User: The target is the Rieske iron-sulfur subunit of a Streptosporangiaceae cytochrome bc1 complex: MLTRRALITRVGAAGAGSVVFLWPSAAEAESEAAGPVLASTKGIPVGGGKIVKGKYVITQPKKGLYKCFSAKCTHQGCTVASVSGGAINCPCHGSKFSATTGRVLNGPAKRPLAQKRIKVAKGKIRLA

The starting antibody Fv is: VH: EVKLVESGGGLVKPGGSLKLSCTASGIDINEKIMSWVRQIPEKRLEWVASIITEELTYYPDSVKGRFTISRDNVRNILYLQMSSLRSEDTALYYCARLFTESYWGQGTLVTVSS VL: DIVMTQAAFSNPVTLGTSASISCRSTKSLQDSNGFHSLYWYLQKPGQSPQLLIYQATNRASGVPDRFSSSGSGTDFTLRISRVEAEDVGVYYCAQDLHYPLTFGGGTKLEIK

Backbone model:
């Protein structure tokens, strides 16, 4: 069922006028919700990282500092496989990217990984 | 052609200091992983330092606090500052890019002896 | 620290036959995605090391296909089919999964 606020007929007999009861709409949920939880901080060792859903790599290059990047290697689109030694490692042709900045450390890739904004709170890491 | 040329090795007394240089050509070392690896002739290789970024460096416990890796990105030179040298630091020291873009210099010999 | 162990010498081989070189680690080299952070280097006489294999199974640029590598967890093997005289040297395994970075002690390939 389409849940678009404006044009969806609210078939409700419950004494609430459409004006009085603001639908807890996608807009209200969107404005209050942080993005989805990507990972727990406990799952990410210092100097390490975690690949999430094949789409994101989250790193902890220094204790308490967390970063997130696209997991898509910029050489030929492989998913990065690991985080070690301050680097995010692509398995296909051996490209390495900074776990701190996403910049290329070792080719053959030539462009950085896209950095993603995150929030870290109460042991959870979320897209921002 | 990538070329890494080490220099600055020599004889030094225990407790002394030495600064190794590695001049790179054919590759810009700025923002690259650069490493120092040492080898006692015909013996095992030992990693002794890596620089990932100017703010992120790594060392094994055997040299931590005594060795410092750094670089001059304008002149394209990698450094290894060694202090409080010990006899077990005697080795051939390679400047290297490890792993998939692997290039090694020919090494510079450091001898720590009284 | 992850210790990498190799025998100091291979069994001597006849030119044109196969050789195998083993490497063992004290901890698994497998990452969270099933890939192994294992590398093989060759140091020919009088030369500095050169990379042969990265991430356990991938040949570095310019390395002939007679070099191959297999293994998982803690046990890895470099295989050289049709050994040539230019293959003489010391073969080192290495890992970068965990600091400190560590190399095996090296295995010298000998020709009969």
């Amino acid at each position: 069922m389409l849940t678009r606020r404006a044009l969806i007929t609210r078939v409700g007999a419950a004494g609430a006028g459409s004006v009085v009861f603001l639908w807890p709409s996608a807009a209200e949920a969107e404005s209050e919700a942080a993005g989805p939880v990507l990972a727990s901080t406990k799952g990410i060792p210092v100097g390490g990282g975690k690949i999430v859903k094949g789409k994101y790599v989250i790193t902890q290059p220094k204790k308490g500092l967390y970063k997130c990047f696209s997991a898509k290697c910029t050489h030929q689109g492989c998913t990065v496989a690991s985080v070690s030694g301050g680097a995010i490692n692509c398995p296909c042709h051996g490209s390495k990217f900074s776990a701190t900045t996403g910049r290329v450390l070792n080719g053959p890739a030539k462009r950085p990984l896209a950095q993603k904004r995150i929030k870290v709170a109460k042991g959870k890491i979320r897209l921002a | 052609e990538v070329k890494l040329v080490e220099s600055g090795g020599g004889l030094v007394k225990p407790g002394g200091s030495l600064k190794l240089s590695c001049t790179a050509s054919g590759i810009d070392i700025n923002e690259k992983i650069m490493s120092w690896v040492r080898q006692i002739p015909e013996k095992r290789l030992e990693w002794v330092a890596s620089i990932i970024t100017e703010e992120l460096t790594y060392y094994p416990d055997s040299v931590k606090g005594r060795f410092t890796i750094s670089r001059d990105n304008v002149r394209n030179i990698l450094y290894l500052q060694m202090s409080s040298l010990r006899s077990e630091d005697t080795a051939l020291y390679y400047c290297a890019r490890l792993f998939t873009e692997s290039y090694w210099g020919q090494g510079t010999l450091v001898t720590v002896s009284s | 620290d992850i210790v990498m162990t190799q025998a100091a010498f291979s069994n001597p081989v006849t030119l044109g036959t196969s050789a195998s070189i083993s490497c063992r680690s004290t901890k698994s080299l497998q990452d969270s995605n099933g890939f192994h952070s294992l590398y093989w280097y060759l140091q020919k006489p009088g030369q500095s090391p050169q990379l042969l294999i990265y991430q356990a199974t991938n040949r570095a640029s310019g390395v002939p296909d007679r070099f191959s590598s297999s293994g998982s967890g803690t046990d890895f093997t470099l295989r050289i089919s049709r050994v040539e005289a230019e293959d003489v040297g010391v073969y080192y395994c290495a890992q970068d999964l965990h600091y400190p970075l560590t190399f095996g002690g090296g295995t010298k390939l000998e020709i009969k």

Where do they meet?

Expert: At the target's strands and loops spanning Ala81 to Lys96, and its loop from Arg103 to Pro108. H: and L: mark the antibody's heavy and light chains, target residues have no prefix, and numbering is sequential along each chain. All structures and changes in binding here are computed, not measured.

User: Does H:Glu101Asp/L:Phe35Leu/L:Tyr54Leu/L:Tyr99Arg hurt binding?

Expert: Yes, badly, by prediction. H:Glu101 normally hydrogen-bonds to the Gly107 backbone, L:Tyr54 to that of Cys92 and L:Tyr99 to that of Gly85, while L:Phe35 covers Ala81 and Pro91. The variant has no reliable pose, and no single replacement can be blamed.

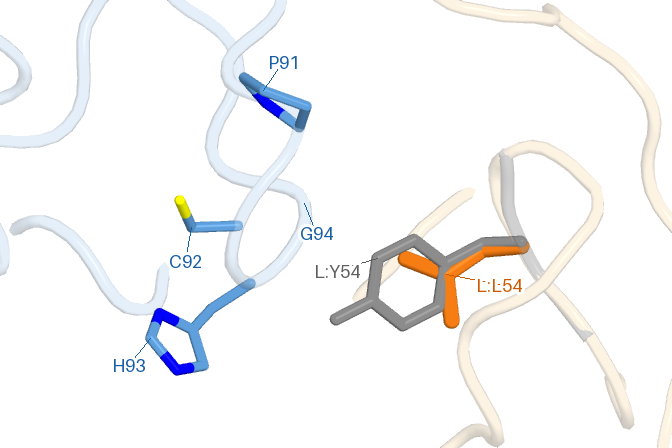
L:Tyr54Leu overlaid near Pro91 to Gly94, with the old side chain gray, the new orange and target residues blue. In every panel, a dashed line is a polar contact in that particular model; the text counts only contacts that most of the models share.

User: Weaker or stronger with H:Lys32Tyr/H:Thr100Ile/H:Glu101Pro/L:Asp31Phe?

Expert: Much weaker in the prediction, with no dependable pose. H:Lys32 and L:Asp31 only graze the target, but H:Thr100 and H:Glu101 in CDR-H3 bond to the backbone at Gly94 and Gly107. Nonpolar substitutes may forfeit those bonds.

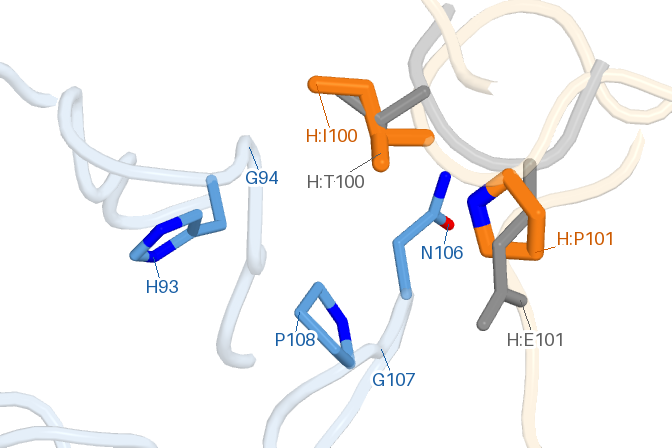
H:Thr100Ile/H:Glu101Pro overlaid near His93, Gly94 and Asn106 to Pro108.

User: Is H:Phe99Glu/L:Tyr54Asn a poorer binder than the best design so far?

Expert: Yes, a far poorer one is predicted, and its placement is uncertain. It removes rings lying against Lys96 and against His93 and Gly94. Any attraction between glutamate and Lys96 apparently fails to compensate.

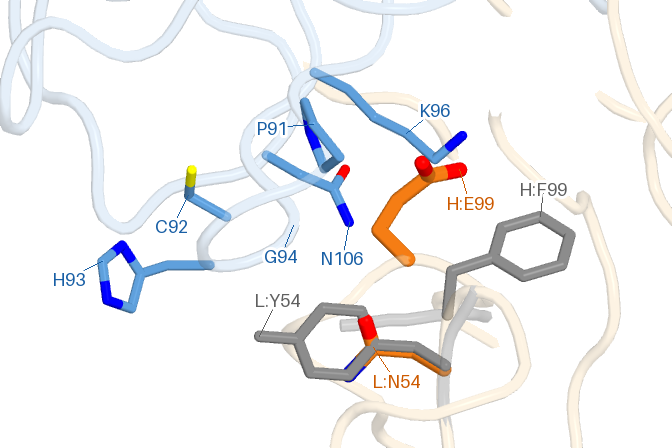
H:Phe99Glu/L:Tyr54Asn overlaid near Pro91 to Gly94 and Lys96.

User: Does L:Phe35Tyr hurt?

Expert: Yes, predicted binding falls sharply. This CDR-L1 ring rests on Ala81 and Pro91. The added hydroxyl may not fit these surroundings, but no trustworthy pose shows why.

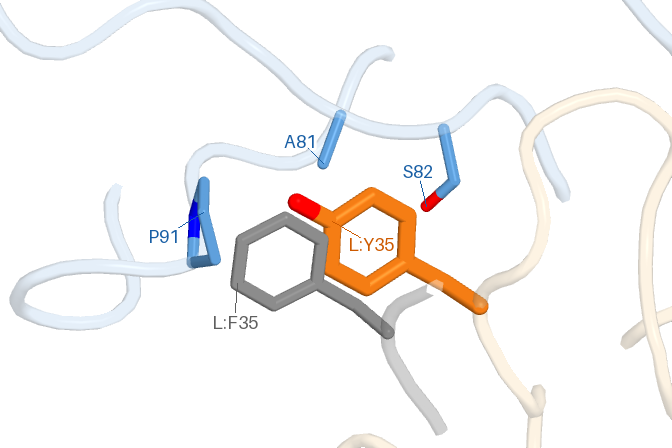
L:Phe35Tyr beside Ala81, Ser82 and Pro91.

User: Weaker or stronger with H:Ile52Met/H:Thr53Ile/H:Phe99Trp/L:Leu97Arg?

Expert: Neither, as modelled, so the starting design stays. H:Met52 keeps Leu105 but leaves Gly85 and Gly86, and H:Trp99 still lies against Lys96. H:53 and L:97 hardly engage the target either way. New contacts from H:Ile33 to Lys96 and H:Tyr58 to Gly86 may offset the loss.

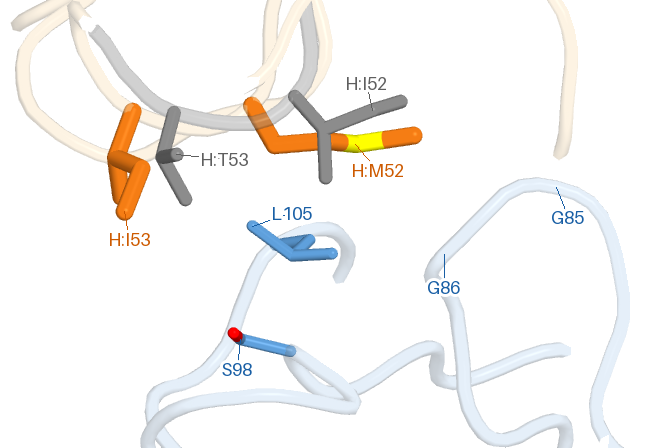
H:Ile52Met/H:Thr53Ile near Gly85, Gly86 and Leu105.

User: Is H:Ile33Trp/L:Tyr54Met a poorer binder?

Expert: Yes, far poorer by prediction, with no settled pose. Tryptophan may be too bulky where H:Ile33 meets Leu105, and methionine lacks the ring and hydroxyl that L:Tyr54 presents to Cys92, His93 and Gly94.

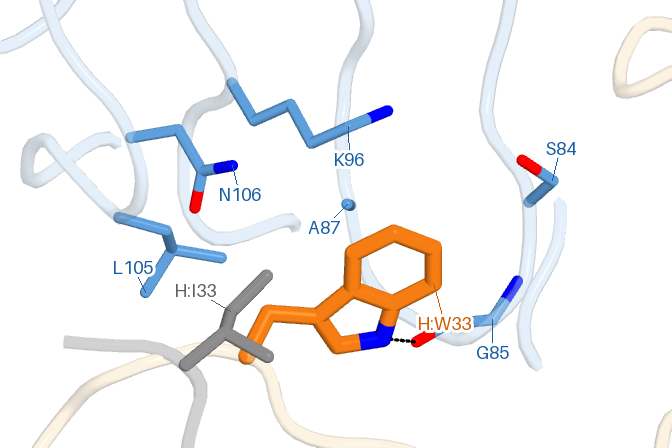
H:Ile33Trp near Gly85, Lys96 and Leu105.

User: Does H:Ile52Thr/H:Tyr58Pro/L:Asp31Tyr/L:Phe35Tyr hurt?

Expert: Yes, it is expected to, and the pose is unresolved. It shrinks the CDR-H2 side chains covering Gly85, Gly86 and Leu105, and repeats L:Phe35Tyr beside a bulkier L:31. Their effects cannot be separated.

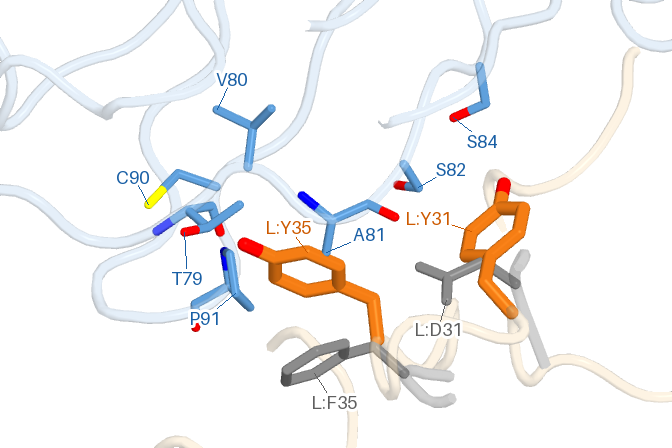
L:Asp31Tyr/L:Phe35Tyr overlaid near Ala81, Ser82 and Pro91.

User: Weaker or stronger with H:Tyr58Gln/L:Asn58Phe?

Expert: Weaker, by prediction, with no firm pose. L:Asn58 only brushes Pro91, whereas H:Tyr58 lies on Gly85. Glycine leaves its backbone exposed to a flat ring, so losing that ring may matter.

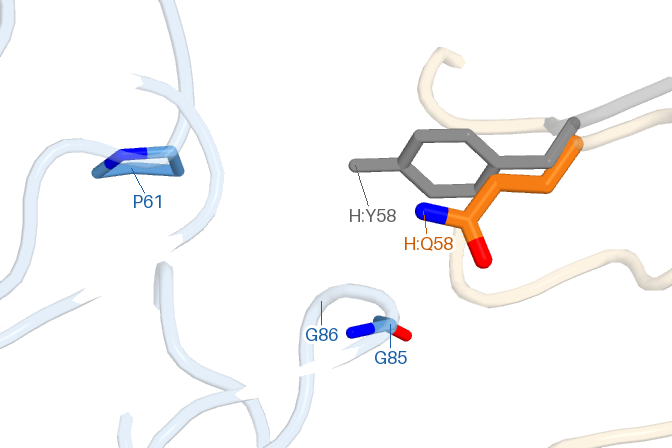
H:Tyr58Gln near Pro61, Gly85 and Gly86.

User: Is H:Phe99Tyr a poorer binder?

Expert: No, it is predicted to bind better and becomes the best design so far. The ring stays against Lys96. H:Ile33 gains a backbone-to-backbone hydrogen bond with Leu105 and L:Asp31 bonds to Ser82, while H:Glu101 loses its packing against Asn106. The hydroxyl shows no bond to the target, so the benefit may come from a subtle reseating.

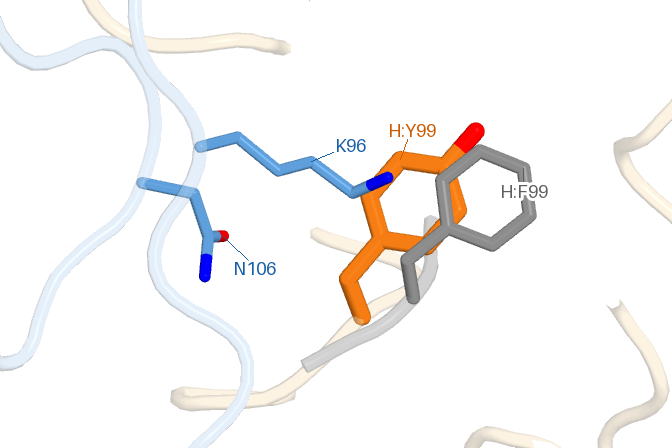
H:Phe99Tyr beside Lys96 and Asn106.

User: Does H:Ile33Arg/L:Phe35Leu hurt?

Expert: Yes, severely in the prediction, leaving no credible pose. Arginine brings charge to hydrophobic Leu105, near the like-charged Lys96, and leucine removes the ring on Ala81 and Pro91. Either could be responsible.

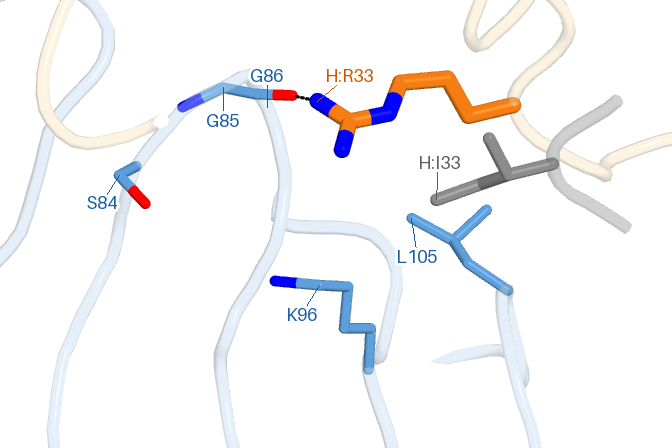
H:Ile33Arg near Lys96 and Leu105.

User: Weaker or stronger with H:Tyr58His/L:Asp31Phe/L:Phe35Tyr/L:Asp96Gly?

Expert: Stronger, as computed, and all four carry forward. H:His58 rests on Gly85 and bonds to its backbone, where the tyrosine had come to make only glancing contact. L:Phe31 trades the Ser82 bond for packing against Ala81, Asn89 and Pro91, and L:Tyr35 shifts from Ala81 to cover Cys92 along with Pro91. L:Gly96 gives up a salt bridge to Lys96.

Elsewhere, H:Arg97 gains a bond to the Leu105 backbone and H:Tyr99 reaches Asn106, while H:Thr100 loses its Gly94 bond and L:Asn33 moves from Ala81 to Pro91. L:Phe35Tyr fared badly alone, so its effect seems to depend on context.

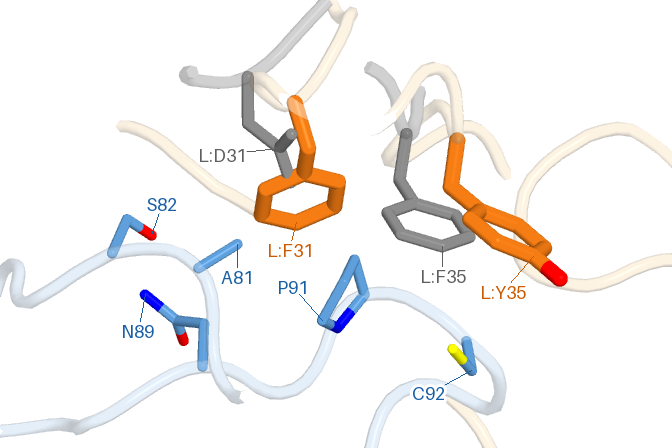
L:Asp31Phe/L:Phe35Tyr near Ala81, Asn89, Pro91 and Cys92.

User: Is L:Phe31Tyr/L:Ser32Ala a poorer binder?

Expert: No, a better one is predicted, and both replacements are kept. L:Tyr31 holds Pro91 but releases Ala81 and Asn89. L:Ala32 joins it on Pro91, whereas the serine only skimmed Ala81. Gathering nonpolar surface around the proline ring may be what helps.

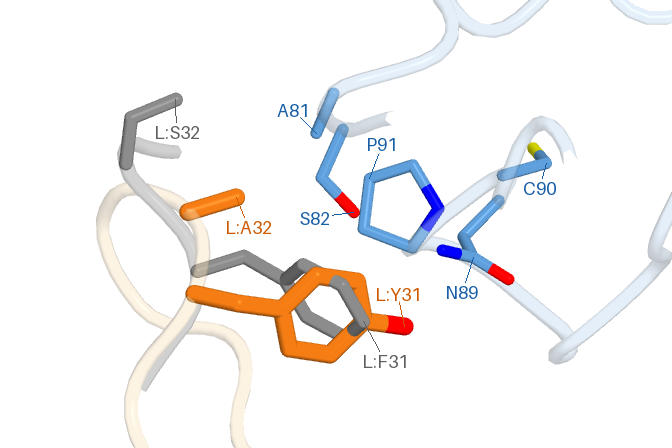
L:Phe31Tyr/L:Ser32Ala near Ala81, Asn89 and Pro91.

User: Does L:Gly96Asp hurt?

Expert: Yes, predicted binding drops, so glycine stays. This CDR-L3 reversal restores the Lys96 salt bridge, and H:Thr100 gains a bond to Asn106. The contacts do not explain the drop, though stripping water from the charges may cost more than pairing them returns.

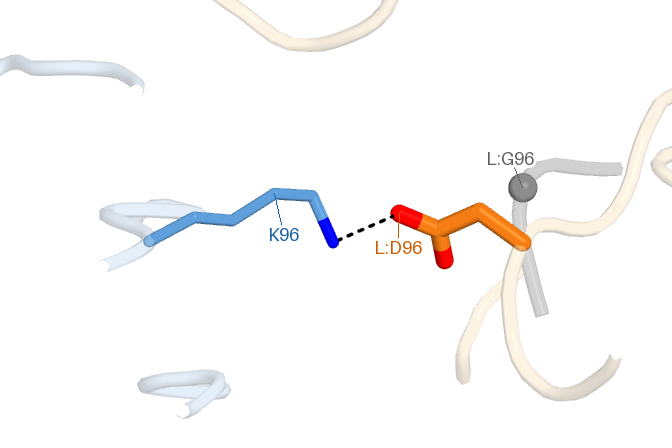
L:Gly96Asp beside Lys96.

User: Weaker or stronger with H:Asn30Ser/H:Thr100Gly/H:Glu101Pro/L:Tyr31Leu?

Expert: Far weaker by prediction, with no convincing pose. H:Asn30 has no lasting target contact, but H:Thr100 now bonds to the His93 backbone, H:Glu101 to that of Gly107, and L:Tyr31 covers Pro91. Glycine and proline may also reshape CDR-H3.

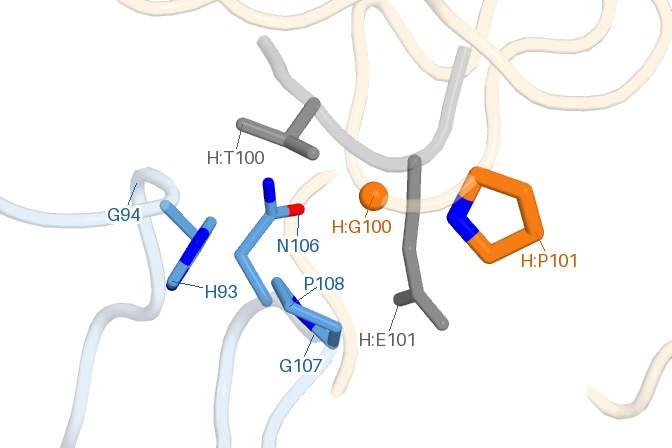
H:Thr100Gly/H:Glu101Pro near His93, Gly94 and Asn106 to Pro108.

User: Which design is best overall?

Expert: The one from the L:Phe31Tyr/L:Ser32Ala step, predicted to bind far better than the start, with a confidently modelled interface. It carries H:Tyr58His/H:Phe99Tyr/L:Asp31Tyr/L:Ser32Ala/L:Phe35Tyr/L:Asp96Gly: VH: EVKLVESGGGLVKPGGSLKLSCTASGIDINEKIMSWVRQIPEKRLEWVASIITEELTHYPDSVKGRFTISRDNVRNILYLQMSSLRSEDTALYYCARLYTESYWGQGTLVTVSS VL: DIVMTQAAFSNPVTLGTSASISCRSTKSLQYANGYHSLYWYLQKPGQSPQLLIYQATNRASGVPDRFSSSGSGTDFTLRISRVEAEDVGVYYCAQGLHYPLTFGGGTKLEIK

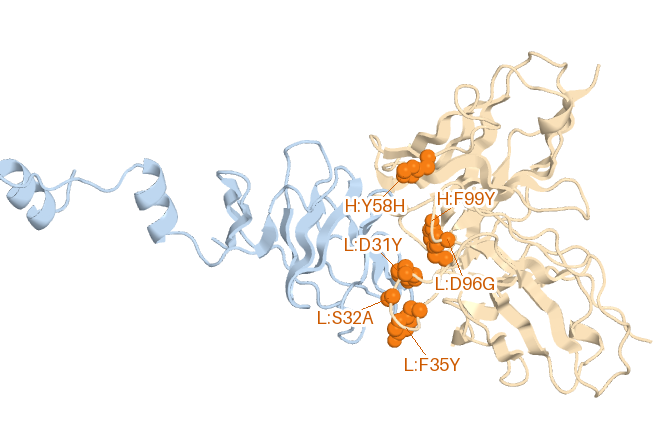
The final complex, with the target pale blue, the binder pale orange and changed side chains as orange spheres.

User: What does this target want from a binder?

Expert: The predictions favor rings at L:31 and L:35 with a small L:Ala32 around Pro91, tyrosine at H:99 against Lys96 and Asn106, and glycine over aspartate at L:96. Gly85 suits rings, with H:His58 also bonding to its backbone and L:Tyr99 alongside. Leu105 suits aliphatic side chains at H:33 and H:52.

They also favor keeping H:Glu31 paired with Arg103, L:Tyr54 against His93, and the backbone hydrogen bonds from H:Arg97, H:Thr100, H:Glu101 and L:Gln55 to Leu105, His93, Gly107 and Pro91, respectively.

They argue against bulk or charge at H:33, losing the rings at H:58, H:99, L:35 or L:54, and replacing H:Thr100 or H:Glu101, though all those warnings come from combined replacements. A salt bridge alone does not guarantee better predicted binding.